The target was the LigA subunit domain-containing protein of an extradiol ring-cleavage dioxygenase LigAB from Alteromonadaceae, possibly a single domain of it. The site, modelled in complex with an antibody Fv, comprised the target's N-terminus, several helical stretches and the loops between them.

Target sequence: MNDLLVKFLIAMDKDEKLKQQYVSDPKGTAEAFGLSDEDVQICAKNDVAAIKNRCEAEGADNLEISHSK

Starting Fv: VH: QITLKESGPTLVKPTQTLTLTCTFSGFSLSTRKIYLSWIRQPPGKALEWLASIQGSDVKFYNPSLKSRLTVTKDTSKNQVVLTMTNMDPVDTATYYCARIFSLEFDYWGQGTLVTVSS VL: DIQMTQSPSSLSTSVGDRVTITCRASQDGVYFVAWYQQKPGKAPKLLIYDNSYLQSGVASRFSGSGSGTDFTFTISSLQPEDVATYFCQQQYMGTVTFGQGTKLEIK

Backbone model:
């Protein structure tokens, strides 16, 4: 697993507290996790297509659906 | 080939400011999953992470040392610089520059021993 | 901050033995643990990432497992060249913490 955005989605899928922090502050949580500015913007804009494409590239496409809420 | 090399003074006096430079090659900090980090290790002791910086200028600092640390970069020179103020003999350690790829340190410099004594 | 507590702090055992080292996280939030080998006077070398994945070029006798707060590093059959100190590492919300290390020796 080489994609840090996908690692962030996996962490949120496993951690309800982190997920709730993300829901209340998507940009701040993504920044604090260590995502690049580009990936922080993907999260902040809720760019579902970009997230789906990144997950598919890592073989984690079912994970994106469970997280994008 | 990926290389990292630490450079700077090997002896500093108490209260002085330490400045270390990491010069790297074989990769770019513009890659979204790469950080450059500083880690130190006192002789015979555990590793202690100090700071990380990304090409987008995202930075993280060890909370217990944050008031003494500044990390900066010069991407045109492939360099990352650590500044640590108010050095004390307990800060005597080998200082490493290391690359975070995703969440793990996959490449390390050889380290430089910094001795803090009067 | 999440602390990683390694055990044992030192271990002396025989060539061919199975070695087990554990790291325990002080709280939830650890999902991706890495393990490093460090020989005297050298920088650490990455062995295991993402809990259980072997870094390229690393011998297959090294393995990792775990989830939640408990993470394990194993050498299936100790070799003489495995004498080193071993560290776990995690990163949570930008903050990196290492275990305190386990010195491994051959008796």
């Amino acid at each position: 697993m080489n994609d840090l955005l996908v690692k962030f989605l996996i962490a949120m899928d496993k951690d309800e507290k982190l997920k709730q922090q993300y829901v209340s502050d998507p940009k701040g949580t993504a920044e604090a996790f260590g995502l690049s500015d580009e990936d922080v913007q993907i999260c902040a804009k809720n760019d579902v297509a970009a997230i789906k494409n990144r997950c598919e590239a890592e073989g984690a496409d079912n994970l994106e659906i469970s997280h994008s809420k | 080939q990926i290389t990292l090399k630490e450079s700077g003074p090997t002896l500093v006096k108490p209260t002085q400011t330490l400045t270390l430079t990491c010069t790297f090659s074989g990769f770019s900090l513009s890659t979204r999953k790469i950080y450059l980090s500083w880690i130190r290790q006192p002789p015979g002791k555990a590793l202690e992470w100090l700071a990380s910086i990304q090409g987008s200028d995202v930075k993280f600092y060890n909370p217990s040392l944050k008031s003494r640390l500044t990390v900066t970069k010069d991407t045109s020179k492939n360099q990352v610089v650590l500044t640590m103020t108010n050095m004390d003999p307990v800060d005597t350690a080998t200082y490493y520059c290391a690359r975070i790829f995703s969440l793990e340190f996959d490449y390390w410099g050889q380290g430089t021993l910094v001795t803090v004594s009067s | 901050d999440i602390q990683m507590t390694q055990s044992p702090s030192s271990l002396s055992t025989s060539v061919g033995d199975r070695v087990t080292i554990t790291c325990r996280a002080s709280q939830d939030g650890v999902y991706f643990v890495a393990w490093y080998q460090q020989k005297p006077g050298k920088a650490p070398k990455l062995l295991i990432y993402d809990n259980s994945y072997l870094q390229s070029g690393v011998a297959s006798r090294f393995s990792g497992s775990g989830s939640g707060t408990d993470f394990t590093f194993t050498i299936s059959s100790l070799q003489p060249e495995d004498v080193a100190t071993y560290f776990c590492q995690q990163q949570y919300m930008g903050t990196v913490t290492f275990g305190q290390g386990t010195k491994l020796e051959i008796k």

All structures and effects on binding described here were predicted by computation, not measured. Numbering is sequential along each chain shown. Antibody residues are marked heavy or light, and unmarked residues belong to the target. Each variant was compared with the parent sequence, the best design at that point.

Heavy S56A removed the hydroxyl from a CDR-H2 serine that lay against D37. Predicted binding was about the same, and the serine was kept. Alanine still touched D37, and light D50 gained a hydrogen bond to the M1 backbone. The hydroxyl appeared to contribute little.

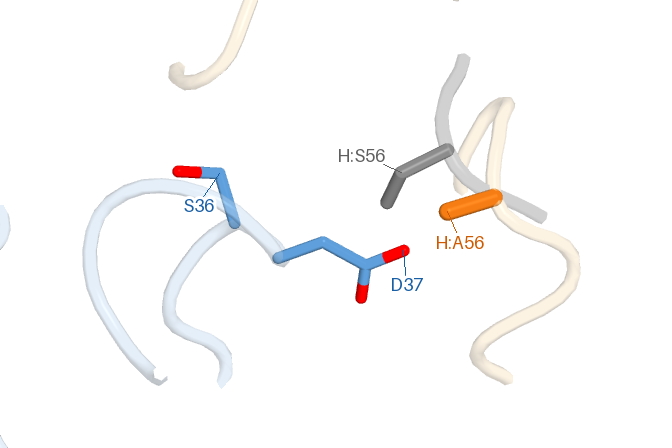
Heavy S56A beside S36 and D37, with the old side chain in gray, the new one in orange and target residues in blue. Throughout, dashed lines are the polar contacts of just the one model drawn; a bond that most other predictions lack is treated as absent in the text.

In CDR-L1, light F32S replaced a phenyl ring that rested on K7 and I10. The result was a predicted loss. The variant could not be placed reliably on the target, but a small polar side chain probably could not cover I10 and the aliphatic stem of K7.

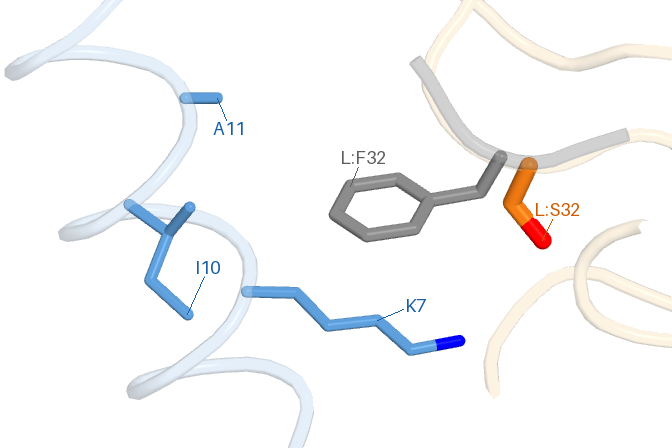
Light F32S with target K7, I10 and A11.

Heavy E104R reversed the charge of a CDR-H3 residue that formed a salt bridge with K7. It produced a large predicted gain and entered the parent sequence. The arginine hydrogen-bonded to N2, while heavy S102 gained contact with N2 and hydrogen bonds to the M1 and N2 backbone. This hold on the N-terminus apparently outweighed both the lost salt bridge and the new positive charge near K7.

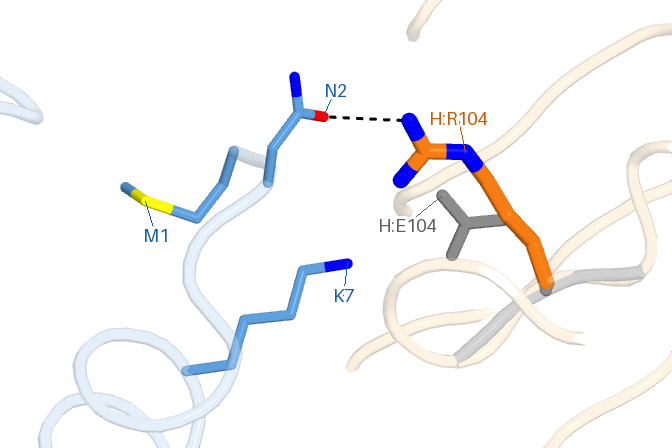
Heavy E104R with target M1, N2 and K7.

Light Y31W enlarged a CDR-L1 ring that touched A11, K14 and D15 and hydrogen-bonded to D15. No clear predicted gain or loss followed, so the tyrosine stayed. Tryptophan kept contact with A11 and D15 and reached L18 and F33. The added hydrophobic contact may have offset losing K14 and the hydrogen bond.

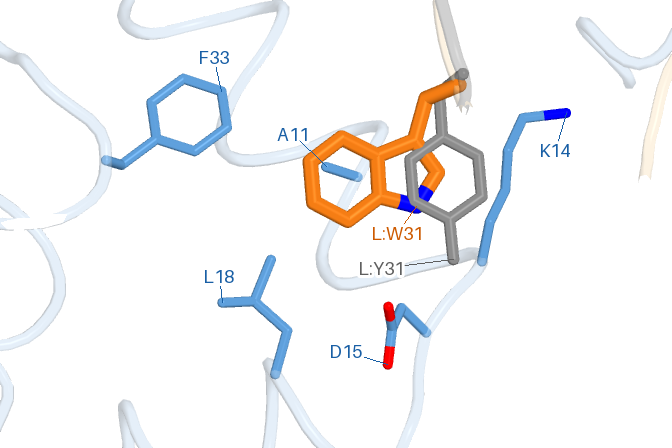
Light Y31W among target A11, K14, D15, L18 and F33.

Heavy R32Q/S102L altered two loops. In CDR-H1, heavy R32 lay against the like-charged R54; in CDR-H3, heavy S102 hydrogen-bonded to M1, N2 and K7. Together the changes gave a large predicted loss, with no dependable model of the complex. Removal of the serine hydroxyl was a plausible cause, although neither change was tested alone.

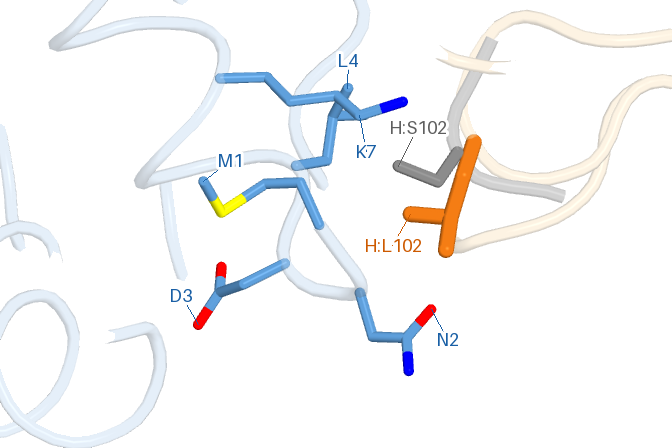
Heavy S102L with target M1, N2, D3, L4 and K7.

Light M93Y put an aromatic ring where a CDR-L3 methionine met L18, A32 and F33. The predicted loss was large. Tyrosine retained L18 and A32 and hydrogen-bonded to Q21, but no longer touched F33. The flexible methionine probably fitted this hydrophobic patch better than a rigid ring with a polar tip.

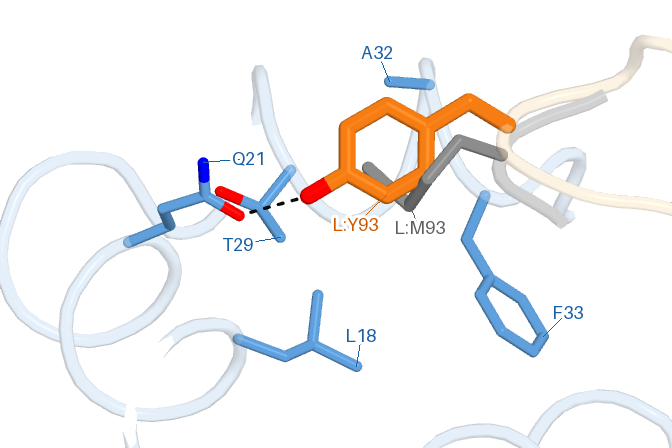
Light M93Y with target L18, Q21, T29, A32 and F33.

Heavy S102D placed a carboxylate at the serine that bonded to K7 and the backbone of M1 and N2. A large predicted loss resulted. Aspartate formed a salt bridge with K7 and bonded to the backbone of D3 and L4 in place of M1 and N2. Heavy R32 also paired with D39, and heavy K33 engaged N2 and D3. These additions apparently did not repay the lost bonds or the cost of confining a charge beside the acidic D3.

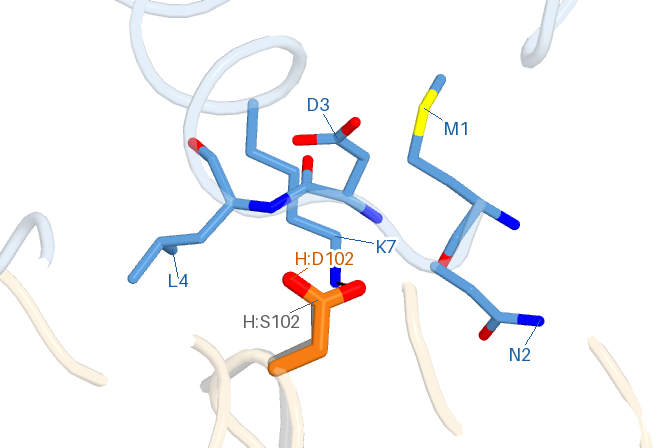
Heavy S102D with target M1, N2, D3, L4 and K7.

The neighbouring leucine, in contact with L4 and K7, became an acid in heavy L103D. This variant showed a large predicted loss. Aspartate paired with K7 but left L4, and heavy S102 lost hydrogen bonds involving the backbone at its contacts with M1, N2 and K7. The leucine's nonpolar packing probably helped hold CDR-H3 in position.

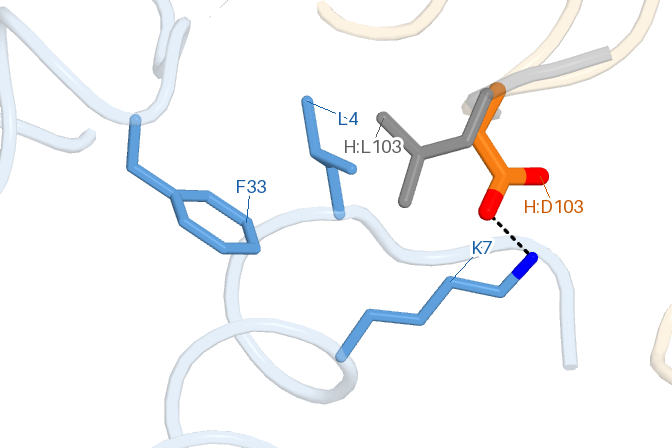
Heavy L103D with target L4, K7 and F33.

Light Y92F removed the hydroxyl from a CDR-L3 tyrosine that only grazed D15 and L18. It brought a predicted gain and was carried forward. Phenylalanine settled against L18, while heavy S56 eased away from D37. A wholly nonpolar ring likely suited the leucine surface better.

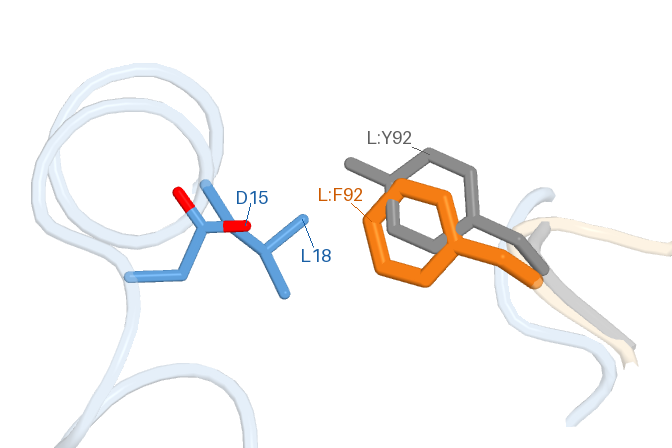
Light Y92F with target D15 and L18.

Heavy F60V shortened a CDR-H2 side chain that covered A32 and G34. The outcome was a predicted loss. Valine made no persistent contact with the target, presumably because it could not span the distance to these small residues.

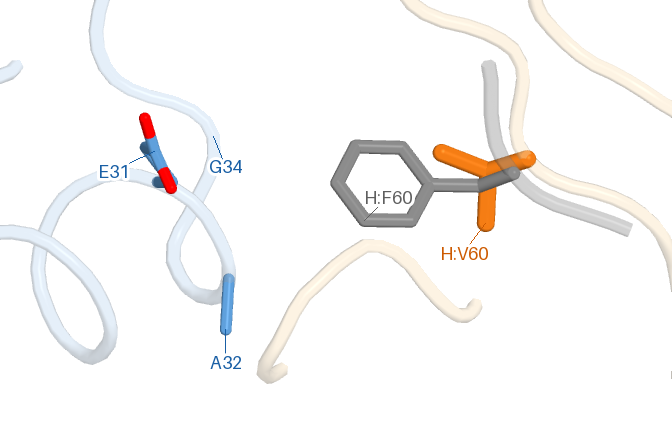
Heavy F60V with target E31, A32 and G34.

Heavy L103R introduced a long, positive side chain in place of the leucine against L4 and K7. A large loss was predicted, and the binding orientation was uncertain. Repulsion from K7 may have contributed, but the losses with both charges suggested a need for nonpolar packing here.

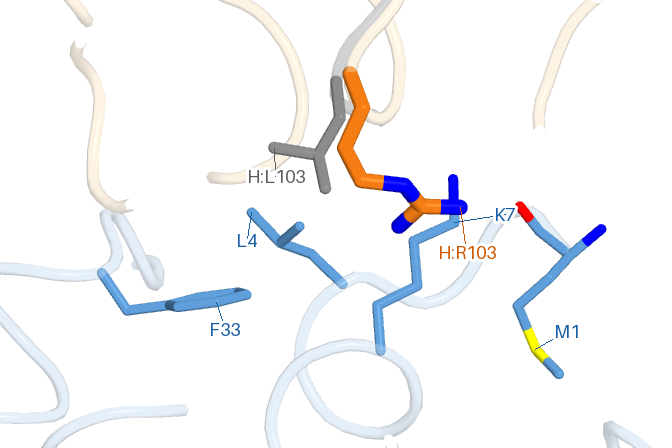
Heavy L103R, overlaid on the parent's pose, with target M1, L4, K7 and F33.

Heavy S56A/light F32Y removed a hydroxyl from the serine now skimming D37 and added one to the ring on K7 and I10. The pair caused a large predicted loss and yielded no reliable pose. Because heavy S56A had been neutral in an earlier parent, light F32Y was the likelier cause, perhaps through crowding or burial of its hydroxyl. It was not tested alone.

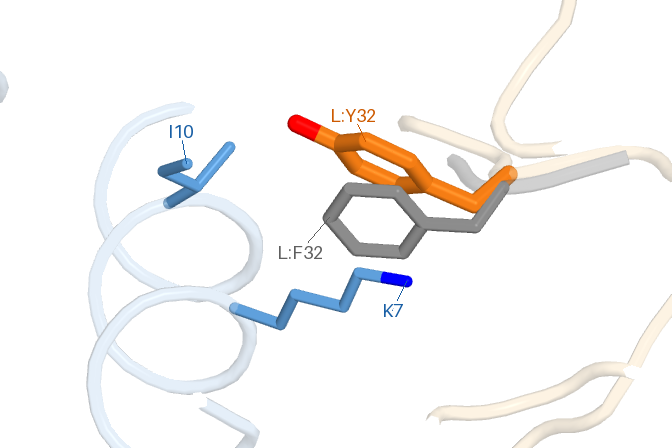
Light F32Y, overlaid on the parent's pose, with target K7 and I10.

Heavy K33G/V58R changed a residue in each of CDR-H1 and CDR-H2, neither in steady contact with the target. A predicted gain followed, and both changes joined the parent sequence. Heavy R58 formed salt bridges with E31 and D37 and a hydrogen bond to the L35 backbone, whereas heavy G33 only brushed L4. Heavy R32 also paired with E38, heavy Q54 bonded to the L35 backbone, and heavy S56 returned to D37. Charge complementarity with this acidic surface was a plausible explanation, but the glycine's contribution could not be separated from the arginine's.

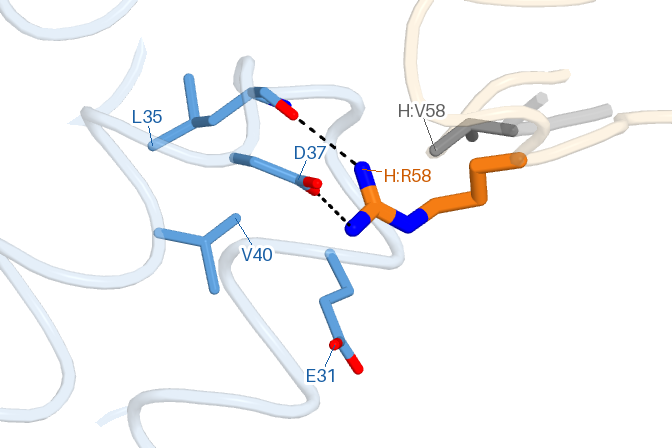
Heavy V58R with target E31, L35, D37 and V40.

Light Y49R replaced a framework tyrosine in marginal contact with M1. The prediction was essentially unchanged, and the change was not retained. Arginine scarcely reached M1 and N2, and heavy S102 lost its bond to the M1 backbone. The position seemed too peripheral to matter much.

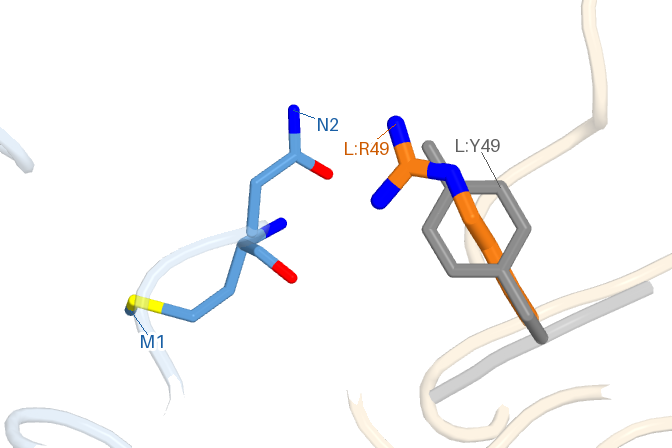
Light Y49R with target M1 and N2.

Heavy R32K exchanged one base for another at a residue that paired with E38 and lay against R54. Predicted binding held level, leaving arginine in the parent sequence. Lysine formed salt bridges with E38 and D39 and remained near R54, suggesting that either base could serve this acidic edge.

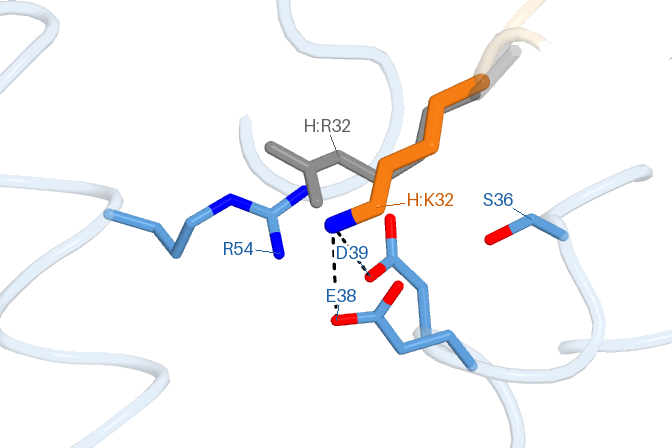
Heavy R32K with target S36, E38, D39 and R54.

Light F32Q substituted an amide for the ring on K7 and I10. It led to a large predicted loss. Glutamine touched and hydrogen-bonded to K7 but lost I10, and heavy S56 slipped off D37. Taken with the serine and tyrosine variants, this pointed to a preference for a fully nonpolar ring.

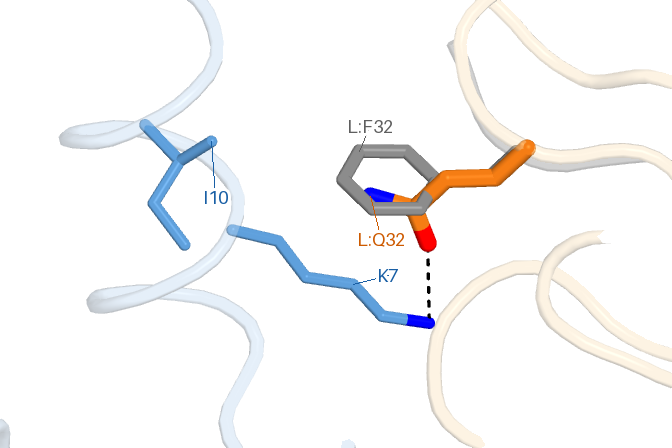
Light F32Q with target K7 and I10.

Heavy S56D made the serine against D37 acidic. Neither a gain nor a loss was predicted, and the parent sequence stood. Aspartate hydrogen-bonded to the D37 backbone, heavy R58 gained contact with G34, and heavy Q54 lost its bond to L35. The new contacts may have balanced that loss and the repulsion from D37.

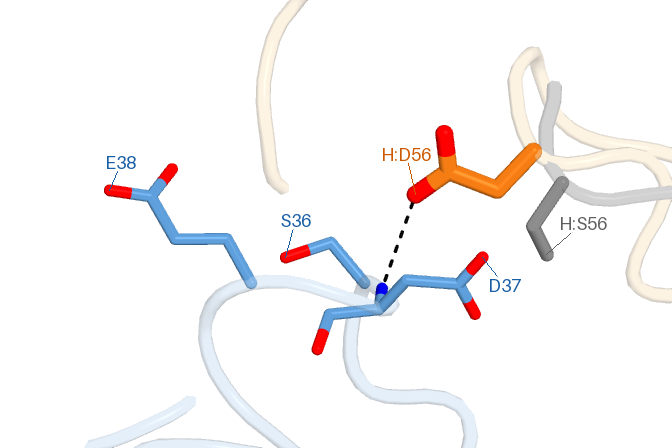
Heavy S56D with target S36, D37 and E38.

Light G29Y/Y49L changed a CDR-L1 glycine and a framework tyrosine that made only glancing contact with D15 and M1, respectively. The variant was predicted to bind about as well as the parent sequence and was not adopted. Both new side chains remained marginal. Light V30 took over contact with A11 and K14 from light Y31, which also lost its bond to D15, so the loop appeared to rearrange without net benefit.

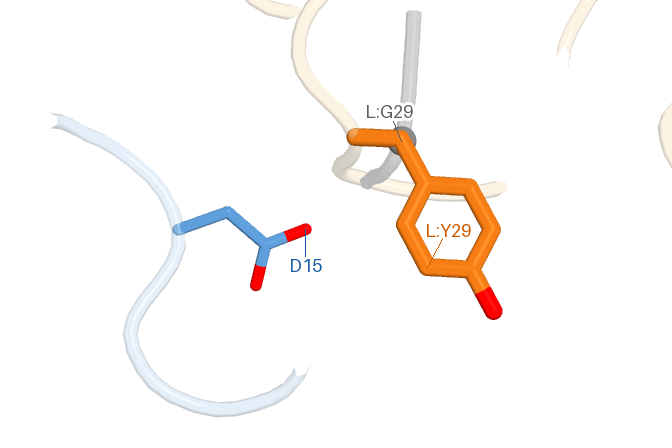
Light G29Y with target D15.

The best design combined heavy K33G/V58R/E104R with light Y92F. It showed a large predicted gain over the starting Fv, and its interface was modelled with confidence.

Final Fv: VH: QITLKESGPTLVKPTQTLTLTCTFSGFSLSTRGIYLSWIRQPPGKALEWLASIQGSDRKFYNPSLKSRLTVTKDTSKNQVVLTMTNMDPVDTATYYCARIFSLRFDYWGQGTLVTVSS VL: DIQMTQSPSSLSTSVGDRVTITCRASQDGVYFVAWYQQKPGKAPKLLIYDNSYLQSGVASRFSGSGSGTDFTFTISSLQPEDVATYFCQQQFMGTVTFGQGTKLEIK

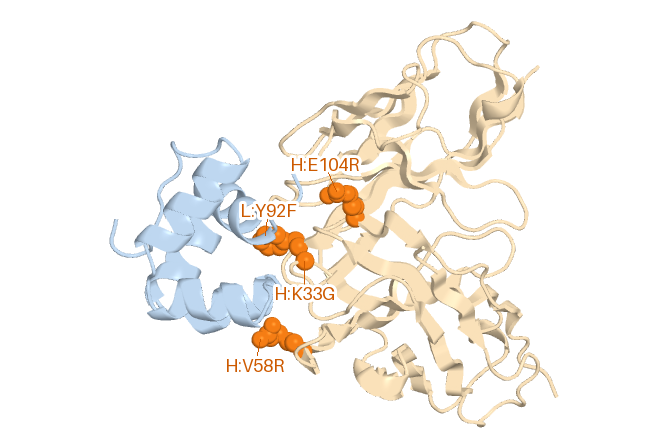
The final complex, with the target in pale blue, the binder in pale orange and side chains that differ from the start as orange spheres.

Overall, the predictions favored a binder that hydrogen-bonded to the target's N-terminus through a small hydroxyl side chain at heavy 102 and arginine at heavy 104, with light D50 supplying the salt bridge to K7. They also favored closely fitted nonpolar side chains: heavy L103 on L4 and K7, light F32 on K7 and I10, light F92 on L18, light M93 on L18, A32 and F33, and heavy F60 on A32 and G34. The acidic surface from E31 to D39 suited arginine at heavy 58, tested only alongside glycine at heavy 33, and either arginine or lysine at heavy 32.

Heavy 56 and light 29 and 49 tolerated substitution, and light 31 accepted tyrosine or tryptophan. The predictions disfavored charge at heavy 103, aspartate at heavy 102, polar groups at light 32, tyrosine at light 93 and a short side chain at heavy 60. At heavy 103 and light 32 and 93, a new salt bridge or hydrogen bond did not make up for lost hydrophobic contact in predicted binding.